# Designing a minibinder for an IS200/IS605 family transposase

The target, an IS200/IS605 family transposase from Chloroflexota: MSFWRTYYHIVWATKNRAPLIKAEFEATLYQYLVFKAQSLETRIYAINGWFDHVHIVGAIPPKHAVAHVVKQLKGASTHYLNHVVQVPDKFAWQRGYGVFTLGERQRANAEAYVAQQKQHHMQQTVNAWLERTDAFDEGPPDAGLLPENMAGRPLHVKEPAWLYDLIGDGIPF

The starting binder, 76 residues long: MSSAEEAARRWLESLEKLSEEELEELRREGAGTLILVVTKEELEEVKRAAEKYPIPKKFSVSYSRKQGLYQVQISV

Predicted structure:
């Protein structure tokens, strides 16, 4: 038993970003994801989305890989919507997800962003980095303390500092 | 103030900035809903905070015995 505080902002999209999350079952989908997260020892703090993707702020124990938790949530919710709820159109998620770690102080700002998801999309105030769900990504560019081209690798450019200011007044995300 | 209370407050403040037309569009698309997962104490904080905003709203609350947490849906 270890002390842990491992928080994440997680985002993933519907297949081909089709508008599959309909108003009539949106809440049912979110309720099921919160329920399923229990079996993964995952506490969800906030969940919201748009018609083509979902955002989650949650805590995942270090012993569980984020990829595993996401895979289980996606698979279980797809089965639930198609076979138990029996939604009109075949529901499918897109391969891939976006994930960012959060510090304790950042969690409240991330929850606010997730809670305001629909307003952000209507007002075009979305944070482009928090909306990325690329199916294939190797992670952030390297930005080590060593000179460029060390060991044959090119120097990677870090994210601009201003990106973190779009989340609010807390510790950069 | 809890992070859930702050999220609810920011949400309702942003809705009050919308025109009547924009708010009705949210309602039609189902986008007039906030979902938070909270403790019992946080639930009461969220309710009290939301009461300070005149926009008509409804609460739907579900309890999970396994987590000891409440799922709060606030709809406008």
């Amino acid at each position: 038993m270890s002390f842990w505080r491992t928080y994440y902002h997680i985002v993933w999209a519907t297949k081909n970003r089709a508008p599959l999350i309909k108003a009539e079952f949106e809440a049912t989908l979110y309720q099921y994801l919160v329920f399923k997260a229990q079996s993964l020892e995952t506490r969800i703090y906030a969940i919201n989305g748009w018609f083509d993707h979902v955002h989650i702020v949650g805590a995942i124990p270090p012993k569980h890989a984020v990829a595993h938790v996401v895979k289980q949530l996606k698979g279980a919710s797809t089965h639930y919507l198609n076979h138990v709820v029996q939604v009109p159109d075949k529901f499918a998620w897109q391969r891939g997800y976006g994930v960012f770690t959060l510090g304790e102080r950042q969690r409240a700002n991330a929850e606010a962003y997730v809670a305001q998801q629909k307003q952000h999309h209507m007002q075009q105030t979305v944070n482009a980095w928090l909306e990325r769900t690329d199916a294939f990504d190797e992670g952030p560019p390297d930005a080590g303390l060593l000179p460029e081209n060390m060991a044959g690798r090119p120097l990677h450019v870090k994210e601009p500092a201003w990106l973190y200011d779009l989340i609010g007044d807390g510790i950069p995300f | 103030m809890s992070s859930a209370e702050e999220a609810a407050r920011r949400w309702l403040e942003s809705l009050e900035k919308l025109s009547e037309e924009e708010l009705e569009e949210l309602r039609r698309e189902g986008a007039g809903t906030l979902i938070l997962v909270v403790t019992k104490e946080e639930l009461e904080e969220v309710k009290r905070a939301a009461e300070k905003y005149p926009i008509p709203k409804k609460f739907s609350v579900s309890y999970s015995r396994k987590q000891g947490l409440y799922q709060v849906q606030i709809s406008v």

The site includes a target strand running from Arg43 to Trp50, a helix bearing Tyr30, Val34 and Gln38, and a helical stretch from Arg107 to Gln123. The binder lays its first strand along the target's strand and its first two helices against that last stretch.

Every structure and outcome here is computed rather than measured. Each step is compared with the baseline, the best design so far.

## Step 1: E6R + G32Q

The binder's Glu6 has no steady partner, and its Gly32 only grazes the target's Lys118. What do arginine and glutamine bring?

The design ranks higher and becomes the baseline. Arg6 brushes the target's Ala108 and Asn109, Gln32 brushes Glu26 and Lys118, and the binder's Thr33 gains a backbone hydrogen bond to Glu26. That bond may help, but neither swap can be credited alone.

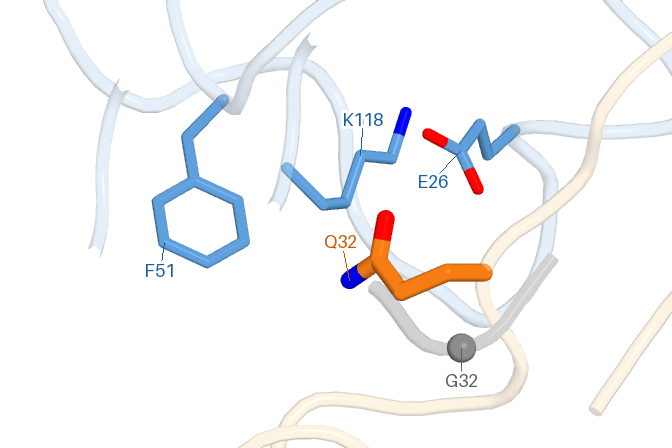
G32Q near the target's Glu26, Phe51 and Lys118, with the old side chain gray, the new one orange and target residues blue. These views use one predicted model apiece and draw its polar contacts as dashes; the discussion ignores those that don't recur across predictions.

## Step 2: L26M + E29R + I35V + L69M

Binder Leu26 touches the target's Lys118 and Met122, Glu29 touches Phe51, Ile35 meets Tyr30, Gln31 and Ile47, and Leu69 meets Arg43. How do these swaps fare?

They come out behind in the prediction. Val35 keeps its backbone bond to Ile47 but rests only on Tyr30, Met26 loses Lys118, and Met69 hardly reaches Arg43, while Arg29 retains Phe51. Thinner packing is a plausible cause.

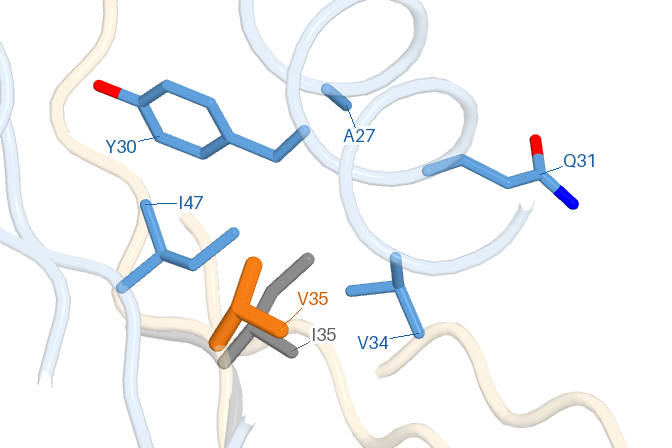
I35V with the target's Tyr30, Gln31 and Ile47.

## Step 3: L34F

Leu34, on the binder's first strand, contacts the target's Asn48 and Ala115. What happens with an aromatic ring there?

The predicted gain is large, and Phe34 joins the baseline. It keeps both partners and adds Ala46, Ile47 and Val114. The broader ring probably fills a mostly nonpolar space between the target's strand and helix better than leucine does.

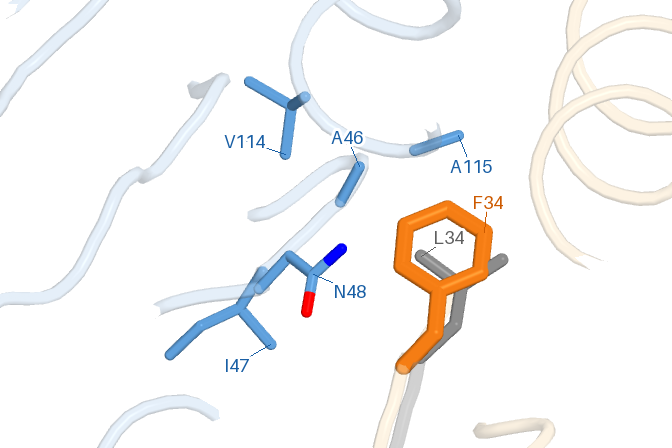
L34F among the target's Ala46, Ile47, Asn48, Val114 and Ala115.

## Step 4: A31S + S64N

Binder Ala31 lies against the target's Trp50, Phe51 and Lys118, with backbone bonds to Glu26 and Lys118. Ser64 hydrogen-bonds to Gln38. Do serine and asparagine change the picture?

The rank is about the same, so the baseline stays. Ser31 bonds to Glu26, Lys118 and the Gly49 backbone, and Asn64 keeps Gln38. The binder's Glu29 loses Ala23 and Phe51, perhaps offsetting any benefit.

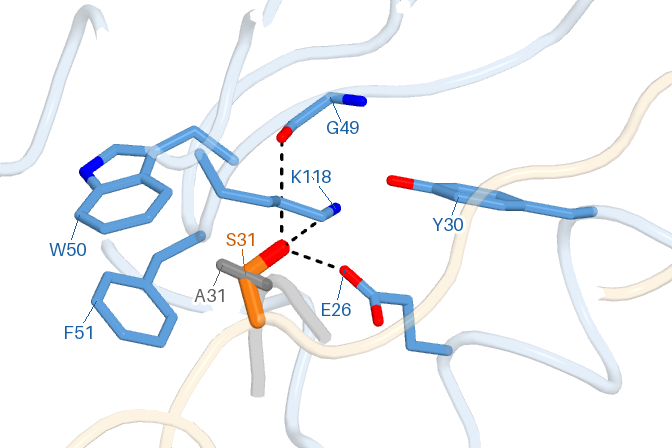
A31S with the target's Glu26, Gly49, Trp50, Phe51 and Lys118.

## Step 5: A31S + Q71I

Suppose the same loop swap accompanies a change at binder Gln71, which leans on the target's Val34. What then?

Again the prediction hardly moves, and neither swap is kept. Ser31 bonds as before, and Ile71 simply takes over the Val34 contact, suggesting that extra hydrophobicity there adds little.

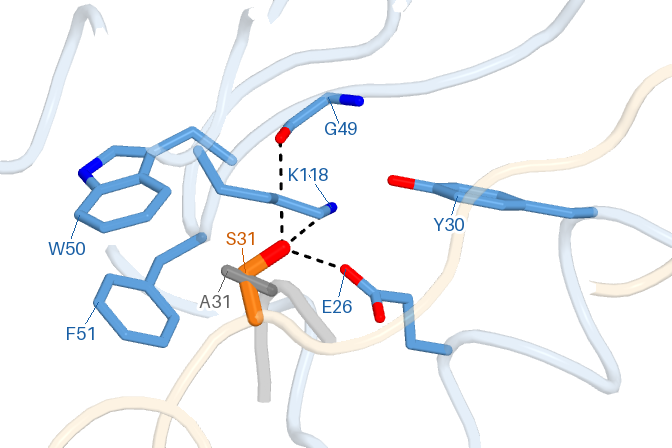
A31S beside the target's Glu26, Gly49, Trp50 and Lys118.

## Step 6: A7G + L18Q + E22L + L26M

Binder Ala7 sits against the target's Glu111. Leu18 and Leu26 touch Met122, which Glu22 skims. What follows from replacing them all?

The modelled interaction gets much weaker. Gln18 bonds to Gln123, Leu22 meets Met122 and Gln123, and Met26 meets Lys118 and Met122. Gly7, however, leaves Glu111 and only grazes Ala115. Glycine may loosen the helix, though the swaps are not separated.

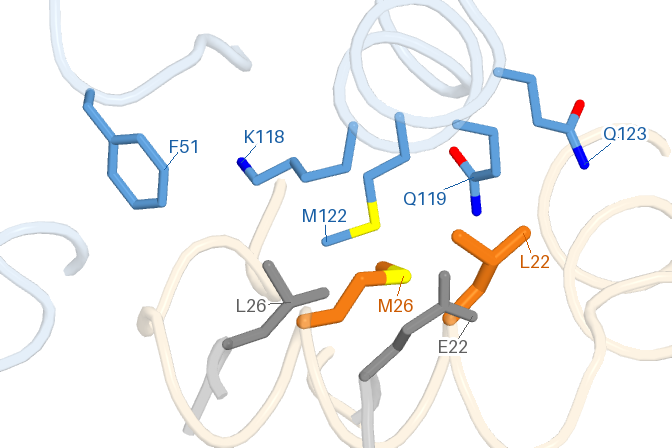
L26M and E22L near the target's Lys118, Met122 and Gln123.

## Step 7: A4F + A7L

Binder Ala4 brushes the target's Glu111, and Ala7 rests on it. What is the effect of larger side chains?

This design ranks far lower. Leu7 touches Glu111 and Ala112, but Phe4 finds no steady partner. The binder's Ser3 loses Ala108 and Glu111, and its Arg10 loses Gln116, suggesting that added bulk displaces the helix.

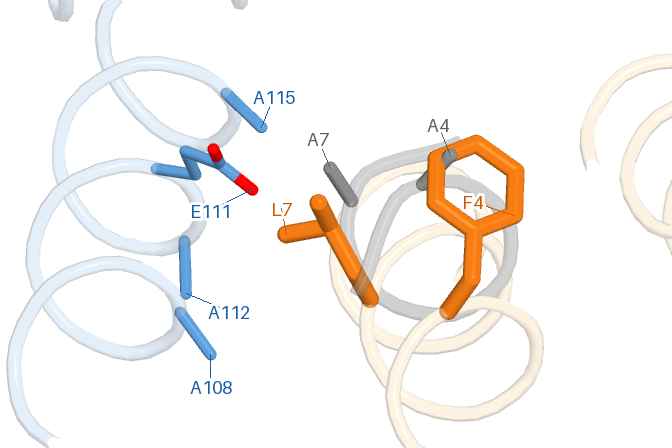
A7L and A4F facing the target's Ala108, Glu111 and Ala112.

## Step 8: A7G + V37M

Binder Val37 contacts the target's Val34 and Ile44 and makes backbone bonds to Arg43 and Tyr45, while Ala7 meets Glu111. How do glycine and methionine compare?

By the model, binding is far less likely, and no reliable arrangement emerges. Methionine may fit the strand less well than compact, branched valine, but Gly7 also appears in the large loss of step 6.

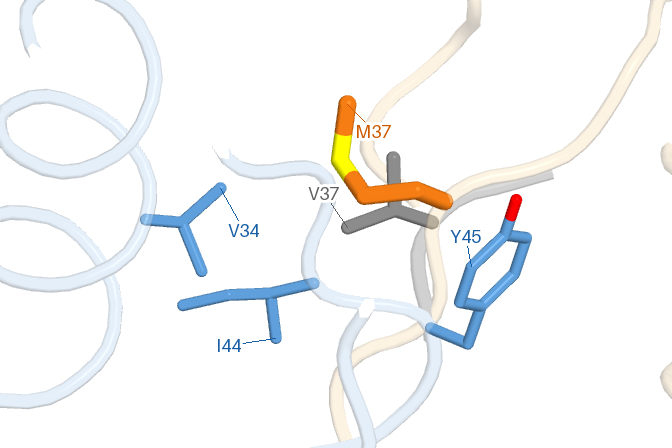
V37M with the target's Val34, Ile44 and Tyr45.

## Step 9: F34P

Binder Phe34 spans the target's Ala46, Ile47, Asn48, Val114 and Ala115. What does proline do in its place?

It brings a large predicted loss, with the binder's position left uncertain. Proline removes the aromatic surface and constrains the backbone, probably disturbing the pairing of the strands.

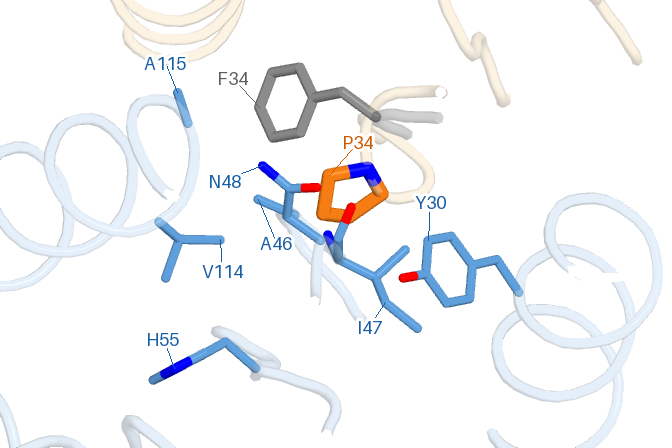
F34P laid onto the earlier design's pose, near the target's Ala46, Ile47, Asn48, Val114 and Ala115.

## Step 10: S3K + L18Y + E29L + V37T

Binder Ser3 hydrogen-bonds to the target's Arg107 and Glu111, Leu18 touches Met122, Glu29 meets Ala23 and Phe51, and Val37 sits against Val34 and Ile44. Where does this combination land?

It falls far behind in the prediction, without a dependable complex. Lysine near Arg107 or a hydroxyl beside Val34 and Ile44 could be costly, but no contacts are available to decide.

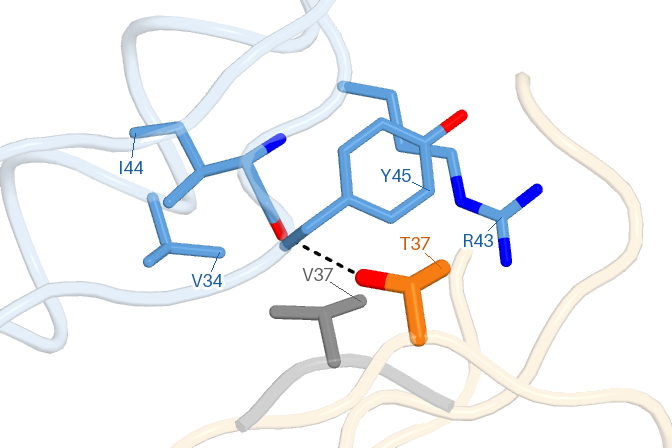
V37T with the target's Val34, Arg43, Ile44 and Tyr45.

## Step 11: R6E + R10M + T33S + F34P

Binder Arg6 skims the target's Ala108 and Asn109, and Arg10 contacts Ala112 and Gln116. Thr33 bonds to Glu26 and touches Ala27 and Tyr30, while Phe34 lies between strand and helix. What is the result?

The design ranks far lower and cannot be placed with confidence. Pro34 alone does as much in step 9, so little can be learned about the other swaps.

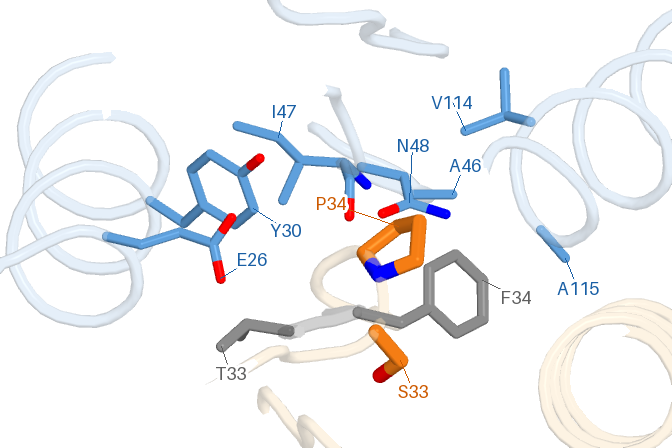
F34P and T33S laid onto the earlier design's pose, near the target's Glu26, Tyr30, Ile47 and Ala115.

## Step 12: R6Y + L18V

Binder Arg6 lightly touches the target's Ala108 and Asn109, and Leu18 rests on Met122. How do tyrosine and valine perform?

The predicted loss is large. Tyr6 contacts Ala108, Asn109 and Ala112 and hydrogen-bonds to Asn109, while Val18 keeps Met122. Elsewhere, the binder's Trp11 loses Lys118, and bonds around its Ala31 and Thr33 rearrange. These shifts do not clearly explain so large a drop.

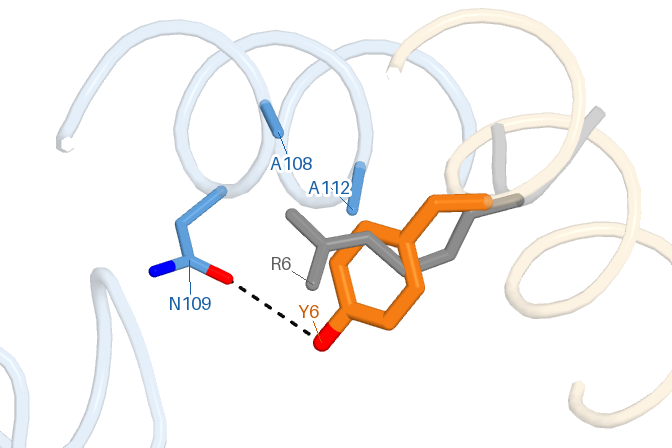
R6Y with the target's Ala108, Asn109 and Ala112.

## Step 13: R10A + A31S + S64N + Q67T

Binder Arg10 touches the target's Ala112 and Gln116, and Ala31 adjoins Trp50, Phe51 and Lys118. Ser64 and Gln67 meet Gln38, with Gln67 also bonding to the Thr42 backbone. What do the swaps do together?

The design comes out ahead in the prediction and becomes the baseline. Ala10 keeps its partners, Ser31 bonds as in step 4, Asn64 and Thr67 retain Gln38, and the binder's Arg6 settles against Asn109. Since A31S + S64N is neutral by itself, the gain probably involves R10A, Q67T or both. Alanine may let the helix sit more comfortably.

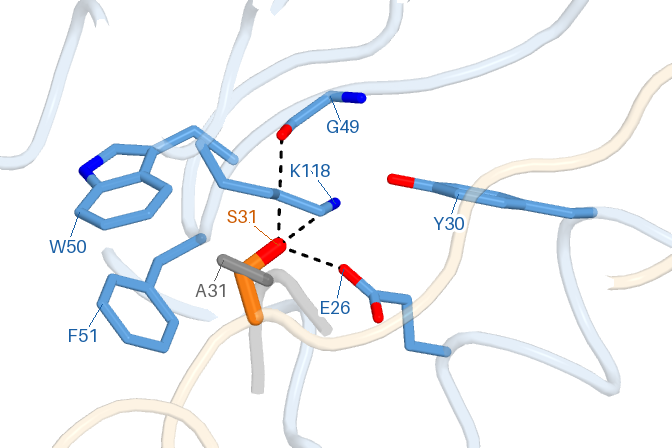
A31S among the target's Glu26, Gly49, Trp50, Phe51 and Lys118.

## Step 14: R6E + A7V + S31A + T33E

Binder Arg6 now bonds to the target's Asn109, Ala7 touches Glu111, and Ser31 and Thr33 both bond to Glu26 and Lys118. What comes of changing them?

The model finds binding much less likely and gives no trustworthy placement. Earlier baselines tolerate Glu6 and Ala31, which points toward the other swaps. Glu33 could repel the target's Glu26, and Val7 could crowd the helix contact.

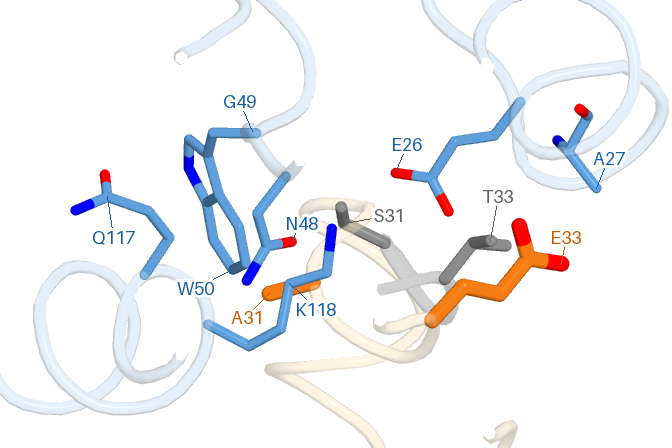
S31A and T33E laid onto the earlier design's pose, near the target's Glu26, Trp50 and Lys118.

## Step 15: Q71H

Binder Gln71 now lies against the target's Gln31. Does histidine make a difference?

The rank is essentially unchanged, and the baseline stands. His71 bonds to Gln31 and touches Val34 and Phe35, while the binder's Leu36 loses Ala46. As in step 5, this position appears tolerant.

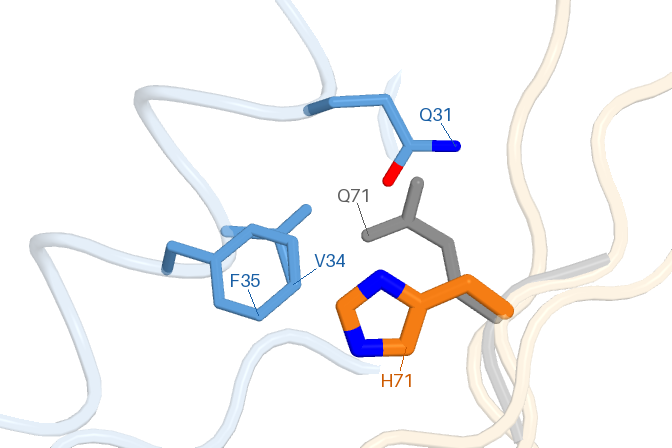
Q71H with the target's Gln31, Val34 and Phe35.

## The final design

The best design comes from step 13 and carries E6R + R10A + A31S + G32Q + L34F + S64N + Q67T. It ranks far higher than the start, with a confidently predicted interface.

Its sequence: MSSAERAARAWLESLEKLSEEELEELRREGSQTFILVVTKEELEEVKRAAEKYPIPKKFSVSYNRKTGLYQVQISV

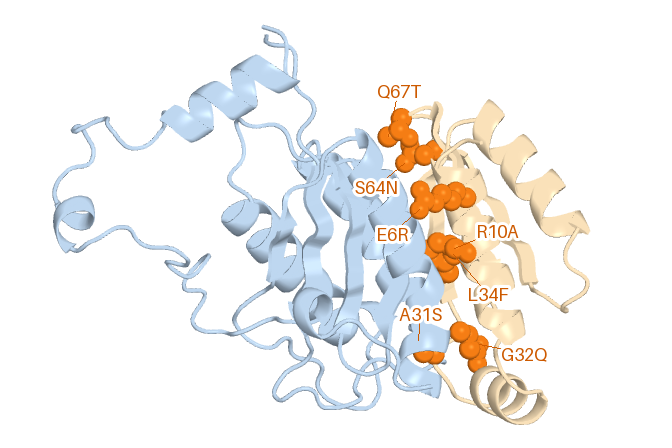
The whole final complex, with the target pale blue, the binder pale orange and side chains that differ from the start as orange spheres.

## What this target wants

The predictions favor a binder strand paired with the target's Tyr45 and Ile47. The clearest preference is for phenylalanine at binder position 34, between the target's Ala46 and Ala115. Branched, nonpolar Ile35 and Val37 appear to suit the surface around the target's Tyr30, Val34 and Ile44, though neither is tested alone.

Nearby, the favored design offers Ser31 and Thr33 as hydrogen-bond partners for the target's Glu26 and Lys118, although alanine also serves at 31. Its first helix presents small Ser3, Ala7 and Ala10 to the target's helix, with Arg6 reaching Asn109. Its Leu18 and Leu26 cover the target's Met122, and polar residues at 64 and 67 meet Gln38. Binder position 71 accepts varied side chains.

The predictions argue most directly against proline at binder position 34. Combined swaps also suggest avoiding glycine or added bulk at 7, methionine or threonine at 37, and a negative charge at 33.